# Editing a minibinder against an antibiotic biosynthesis monooxygenase

The target, from the Bacteroidota/Chlorobiota group: MPKPLIRIVTMTFRPECAAAFVQLFDSVSDRIRRSPGCRHLTLLRDVDHPARFTTYSVWDSQDHLDDYRATTLFETTWKETKSMFAEPPVATSYVVERSDGAITSNQPLAGT

The 70-residue starting binder: SPERKRRIKQELGINRRKNRPVQARYDAASAEAARNGLTPGIARRLEVLAPALSYYQQMSDLLFDLLYED

In silico complex, binder last:
Amino acid sequence: MPKPLIRIVTMTFRPECAAAFVQLFDSVSDRIRRSPGCRHLTLLRDVDHPARFTTYSVWDSQDHLDDYRATTLFETTWKETKSMFAEPPVATSYVVERSDGAITSNQPLAGT
Amino acid sequence: SPERKRRIKQELGINRRKNRPVQARYDAASAEAARNGLTPGIARRLEVLAPALSYYQQMSDLLFDLLYED
């Protein structure tokens, strides 16, 4: 089985836009998670920079991520998101080289 | 412009088609290494393939940045 793709995007917003971005994310996150090949989507906020957020998403393949990025859902969401940036975003993709498991599954990170 | 966006979408399609066989070969070699250990032959195959995968990823990101620039 091909290794899943991890996509990490860090976005720094103008301070007055941080709440609006979280509202936008909440309005679309379920639809993003339902995109073909999406295994996981989490929004993180930087503890030292309260208007800096990171999306952590897991995809079945680069093709699935590319398909999502070509959708109207992505286009409209990204257009609105871009209008709120204070700095250019930074995006990188990874495959898992080593792990204890859960980071690539559809399951929430471990707690029993 | 609409024509520029159409061209970028075409380039995204070309990039995906070029990436697919390289990704498949890389994944197969990686799986072989996981089963049998990382031999020098497998390591060479991964080393040859990895720069191409990196190129196709960077190209994808560039093309999407251009597609949504406005």
């Amino acid at each position: 089985m091909p290794k899943p793709l991890i996509r990490i995007v860090t976005m720094t917003f103008r301070p007055e836009c941080a709440a609006a971005f979280v509202q936008l994310f909440d309005s679309v996150s379920d639809r993003i998670r339902r995109s073909p090949g999406c295994r996981h989507l989490t929004l993180l906020r930087d503890v030292d920079h309260p208007a800096r957020f990171t999306t952590y998403s897991v995809w079945d393949s680069q093709d699935h991520l590319d398909d999502y990025r070509a959708t109207t859902l992505f286009e409209t969401t990204w257009k609105e998101t871009k209008s709120m940036f204070a700095e250019p975003p930074v995006a990188t993709s990874y495959v898992v080289e080593r792990s204890d498991g859960a980071i690539t599954s559809n399951q929430p990170l471990a707690g029993t | 412009s609409p024509e520029r966006k159409r061209r970028i979408k075409q380039e995204l399609g070309i990039n995906r088609r070029k990436n697919r066989p390289v990704q498949a070969r890389y994944d197969a070699a990686s799986a072989e290494a996981a089963r049998n250990g990382l031999t020098p032959g497998i390591a060479r195959r991964l080393e040859v393939l990895a720069p191409a995968l990196s190129y196709y990823q960077q190209m994808s990101d560039l093309l999407f940045d251009l597609l949504y620039e406005d």

The site spans a helical surface of the target, including D63, D66, D67, R69, A70, F74, E75, W78 and K82, and neighbouring strands carrying R7 and S93. The binder's first helix offers R16 and R20 to the aspartates, and its second offers Q57, S60, D61, F64 and Y68. All structures and outcomes here are model predictions, unverified by measurement.

Each candidate is built from and compared with the working design, initially the starting binder. Edits always refer to binder positions.

## Candidate 1: F64L/E69N

F64L/E69N is predicted to impair binding. Binder F64 rests against target D66, R69 and A70, while binder E69 only grazes target K82. The variant cannot be placed reliably. Leucine may cover the patch less well than a ring, but the two edits are not separated.

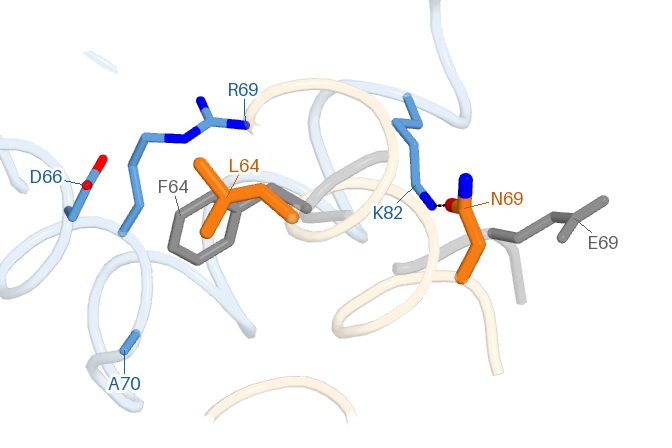
F64L/E69N near target D66, R69, A70 and K82, with old side chains gray, new ones orange and target residues blue. Throughout, dashed lines are the polar contacts of just the one model drawn; only those that persist from model to model count as bonds in the text.

## Candidate 2: K5Y/Q57R/D65E

With K5Y/Q57R/D65E, the design is expected to be a weaker binder. Of the replaced residues, Q57 has the clearest role, hydrogen bonding to target S93; K5 skims target E75 and D65 has no lasting contact. Arginine could be unwelcome near target R7, though the variant's position is too uncertain to tell.

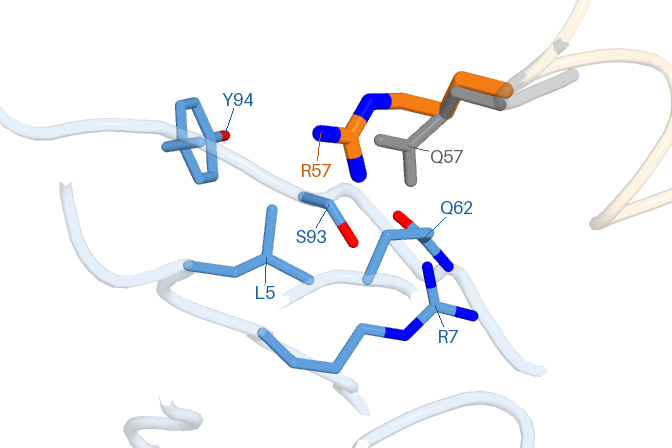
Q57R overlaid on the earlier design's pose, with target L5, R7, Q62, S93 and Y94.

## Candidate 3: D27G/Q57K/Y68H

The model predicts that D27G/Q57K/Y68H impairs binding. Y68 lies against target F74, E75 and W78 and hydrogen bonds to the backbone of target R69, a reach that histidine may lack. Losing Q57's bond to target S93 or putting glycine in a helix could also contribute, and no dependable complex emerges.

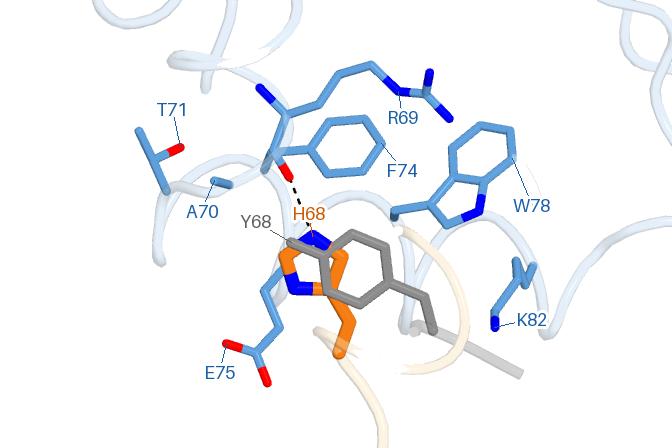
Y68H with target R69, A70, T71, F74, E75, W78 and K82.

## Candidate 4: D27Y/F64R

D27Y/F64R is expected to give a weaker binder. D27 only brushes target P2, whereas the F64 edit swaps a well-seated ring for a positive charge beside target R69. That seems the likelier cause, but the variant has no trustworthy placement to confirm it.

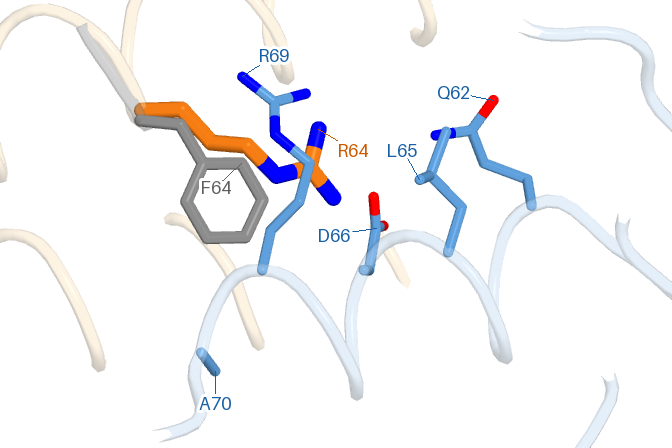
F64R overlaid on the earlier design's pose, with target Q62, L65, D66, R69 and A70.

## Candidate 5: L12I/N19H/V48A

L12I/N19H/V48A is predicted to improve binding greatly. N19 has no regular partner, but the histidine replacing it settles against target Q62. Binder R16 also gains a hydrogen bond to the backbone of target D63, and binder S60 gains one to target R69. Positions 12 and 48 stay clear of the target before and after, yet could adjust how the helices sit, so H19 cannot take sole credit. This becomes the working design.

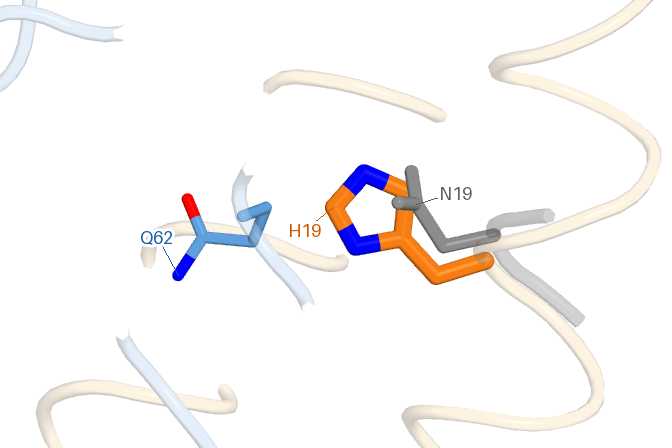
N19H with target Q62.

## Candidate 6: I14R

I14R leaves predicted binding about the same. Neither isoleucine nor arginine engages the target here. The hydrogen bond from binder Q57 to target S93 disappears without evident cost, suggesting that it is dispensable. The edit is not kept.

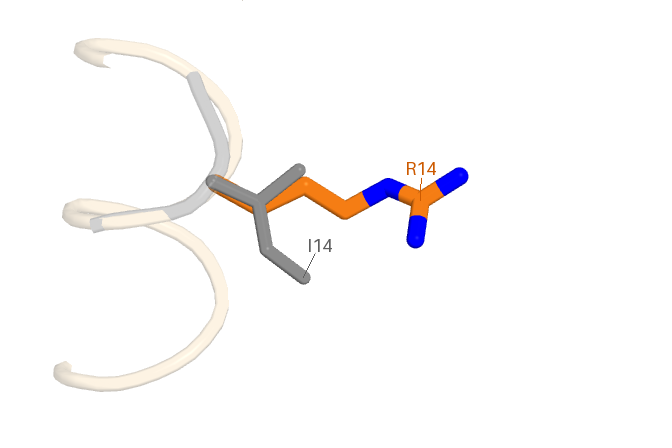
I14R, with no target residue close enough to draw.

## Candidate 7: R16H/Q57T/E69L

A much weaker binder is expected from R16H/Q57T/E69L. In the working design, R16 forms salt bridges with target D63, D66 and D67. Histidine is shorter and mostly neutral, so probably cannot serve this acidic cluster. The other edits alter Q57, bonded to target S93, and E69, at the edge of target K82. How the variant docks is unresolved.

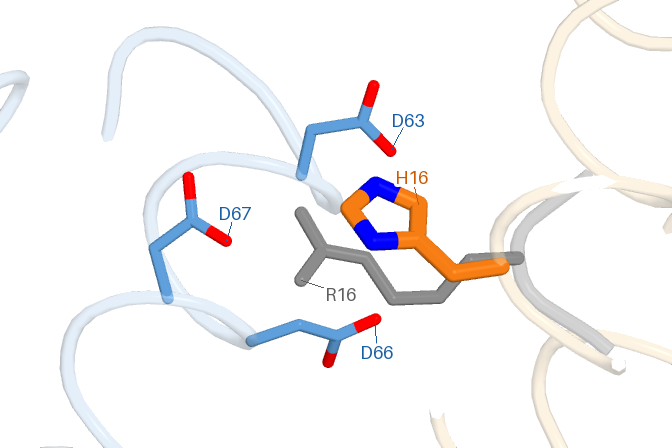
R16H with target D63, D66 and D67.

## Candidate 8: F64N

F64N alone is predicted to impair binding severely. Phenylalanine covers target A70 and parts of D66 and R69; with asparagine, the model finds no convincing arrangement. A small polar amide presumably cannot replace that broad nonpolar surface. This isolates the importance of F64 and makes it a plausible contributor in candidates 1 and 4.

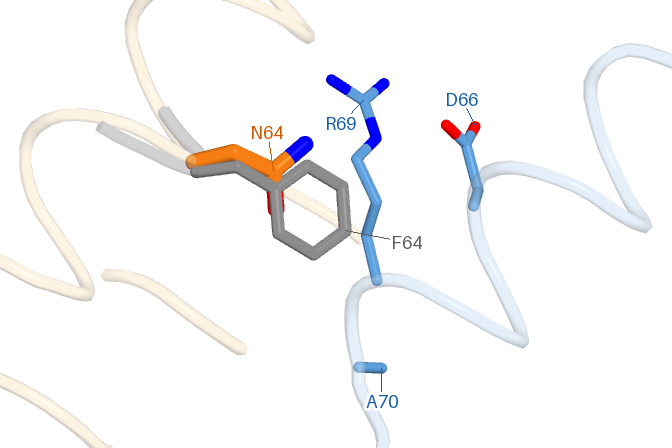
F64N overlaid on the earlier design's pose, with target D66, R69 and A70.

## Candidate 9: R20Q/S30A

R20Q/S30A is expected to make a weaker binder. Glutamine still lies against target D63, but offers a neutral hydrogen bond where arginine made a salt bridge. S30A removes only a faint contact with target K3. The lost charge pairing is the more likely explanation.

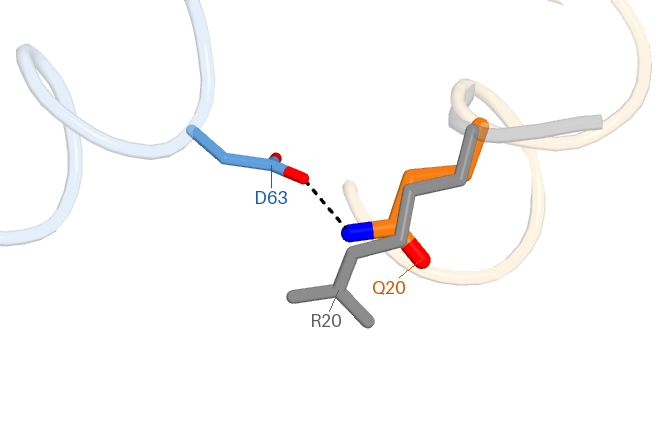
R20Q with target D63.

## Candidate 10: R16K/S30G/D61N

For R16K/S30G/D61N, the prediction is sharply impaired binding, with no reliable bound position. Lysine keeps R16's charge but lacks the branched tip suited to spanning target D63, D66 and D67. D61N removes the charge that pairs with target R7 and R69, and glycine at 30 may loosen the first helix. Their shares cannot be distinguished.

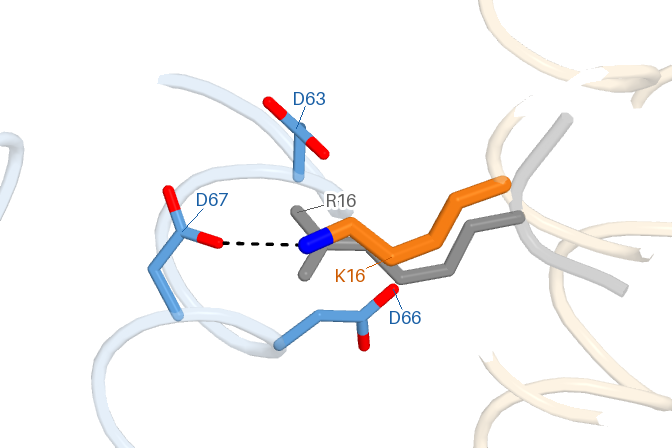
R16K with target D63, D66 and D67.

## Candidate 11: Q57M

Q57M is predicted to improve binding. Glutamine's hydrogen bond to target S93 gives way to methionine nestling against target Q62, which binder H19 also touches. A flexible, nonpolar chain apparently gains more from this fit than the polar bond supplies. M57 joins the working design.

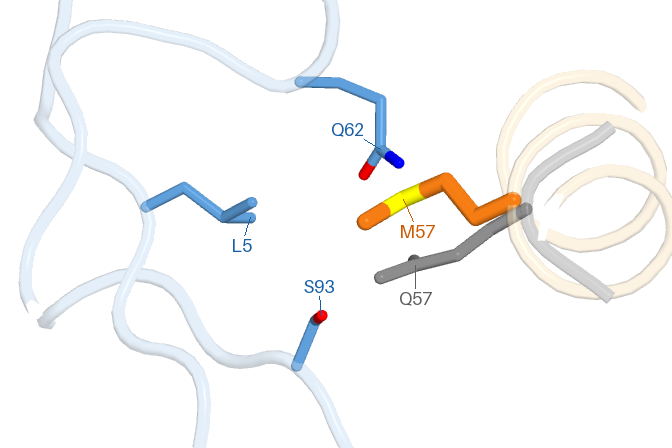
Q57M with target L5, Q62 and S93.

## Candidate 12: K5I/R16M/F64L

K5I/R16M/F64L is expected to be a far weaker binder. Methionine cannot form R16's salt bridges with the target aspartates, and leucine removes the ring over target R69 and A70. K5 has only a marginal contact with target E75. The complex is poorly defined, and either major substitution could be responsible.

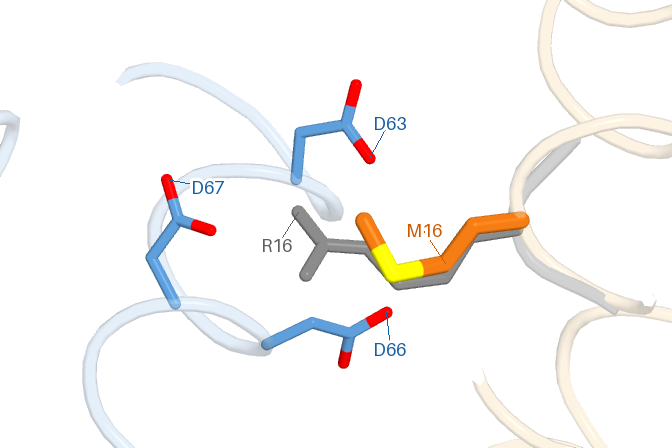
R16M overlaid on the earlier design's pose, with target D63, D66 and D67.

## Candidate 13: D65E

No real change in binding is predicted for D65E. The side chain lengthens and keeps its charge, and neither version holds a contact with the target. This suggests the edit mattered little in candidate 2. The working design retains D65.

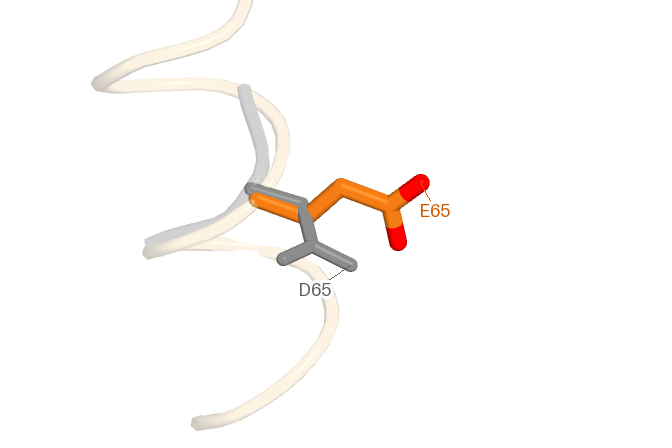
D65E, with no target residue near enough to show.

## Candidate 14: M57L/F64M/Y68R

M57L/F64M/Y68R is predicted to impair binding substantially. It changes the residue against target Q62 and removes both interface rings, F64 over target A70 and Y68 beside target F74 and W78. Flexible chains may be poor substitutes for flat aromatic faces. With no credible docked structure, leucine at 57 cannot be judged separately.

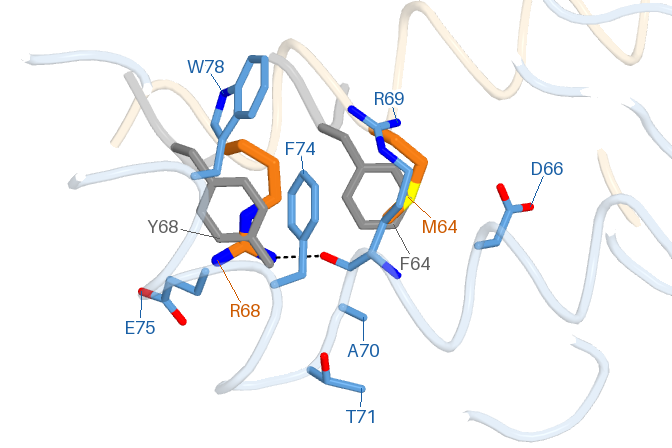
Y68R and F64M with target D66, R69, A70, T71, F74, E75 and W78.

## Candidate 15: E11L/T39S/M57E

The expected result of E11L/T39S/M57E is a weaker binder. Positions 11 and 39 remain out of contact with the target. Glutamate at 57 scarcely reaches target Q62, where methionine fits closely, which is consistent with a preference for a nonpolar chain there.

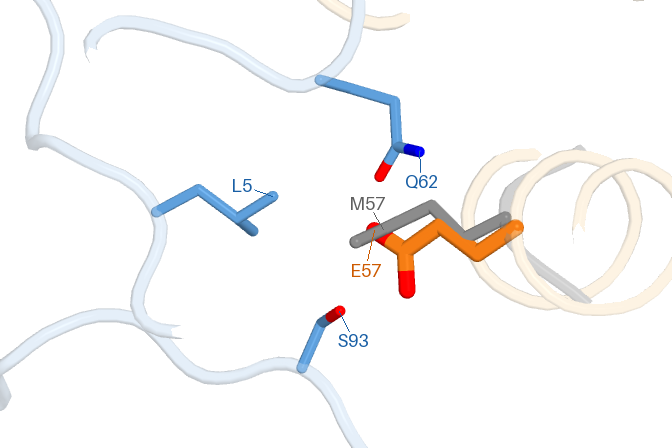
M57E with target L5, Q62 and S93.

## Candidate 16: I14R/A50E

I14R/A50E is predicted to improve binding. Neither position contacts the target before or after, although binder D27 now rests against target P2. The contacts do not readily explain the gain. I14R alone made little difference in an earlier background, so A50E, the pairing or the presence of M57 may matter. Both edits enter the working design.

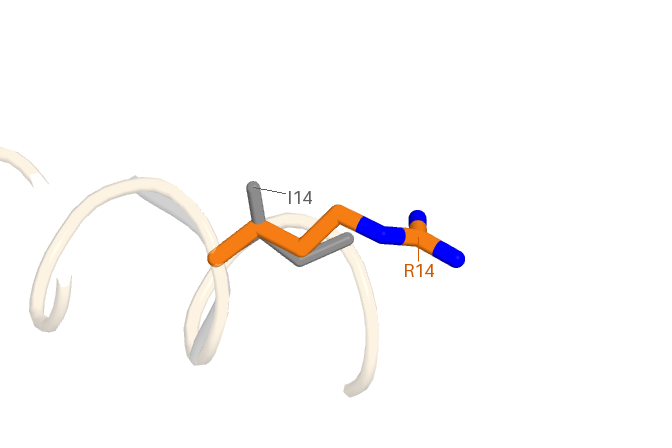
I14R, with no target residue within drawing range.

## Candidate 17: K5P/F64G/E69D

K5P/F64G/E69D is expected to be a much weaker binder. Glycine at 64 keeps only a trace of contact with target R69, and binder S60 and D61 lose their hydrogen bond and salt bridge to that arginine. New contacts appear, binder first: D69 with W78, M57 with V95, S60 with Q62 and D61 with S93. These apparently fail to compensate, and may reflect a shifted second helix. Proline at 5 does not touch the target but could disturb the first helix.

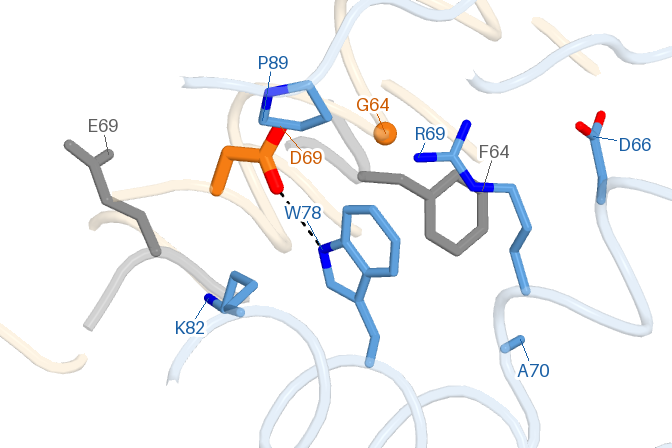
F64G/E69D with target D66, R69, A70, W78, K82 and P89.

## The final design

The best design overall is candidate 16, carrying L12I/I14R/N19H/V48A/A50E/Q57M. It is expected to be a much stronger binder than the start, and its interface is modelled with confidence.

Final sequence: SPERKRRIKQEIGRNRRKHRPVQARYDAASAEAARNGLTPGIARRLEALEPALSYYMQMSDLLFDLLYED

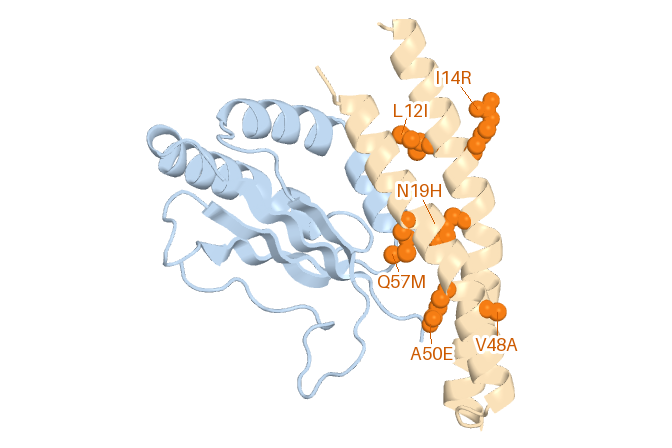
The final complex, with the target pale blue, the binder pale orange and side chains that differ from the start as orange spheres.

## What the target wants

The predictions favor arginines at binder positions 16 and 20, facing the target's acidic cluster: R16 spans D63, D66 and D67, and R20 pairs with D63. On the second helix, they favor acidic D61 opposite target R7 and R69, with the hydroxyl of S60 bonding to target D66 and R69.

They also favor aromatic coverage, from F64 over target D66, R69 and A70 and from Y68 against target F74, E75 and W78. Beside target Q62, flexible, nonpolar M57 is preferred, accompanied by H19. Positions 57 and 64 have direct support from single edits; the rest is inferred from contacts and combined edits.

The changes to avoid, by these predictions, are shrinking or replacing the rings at 64 and 68, giving up the arginines at 16 and 20, neutralizing D61, and placing a charge at 57. Away from the interface, positions 14 and 65 tolerate the single substitutions tried.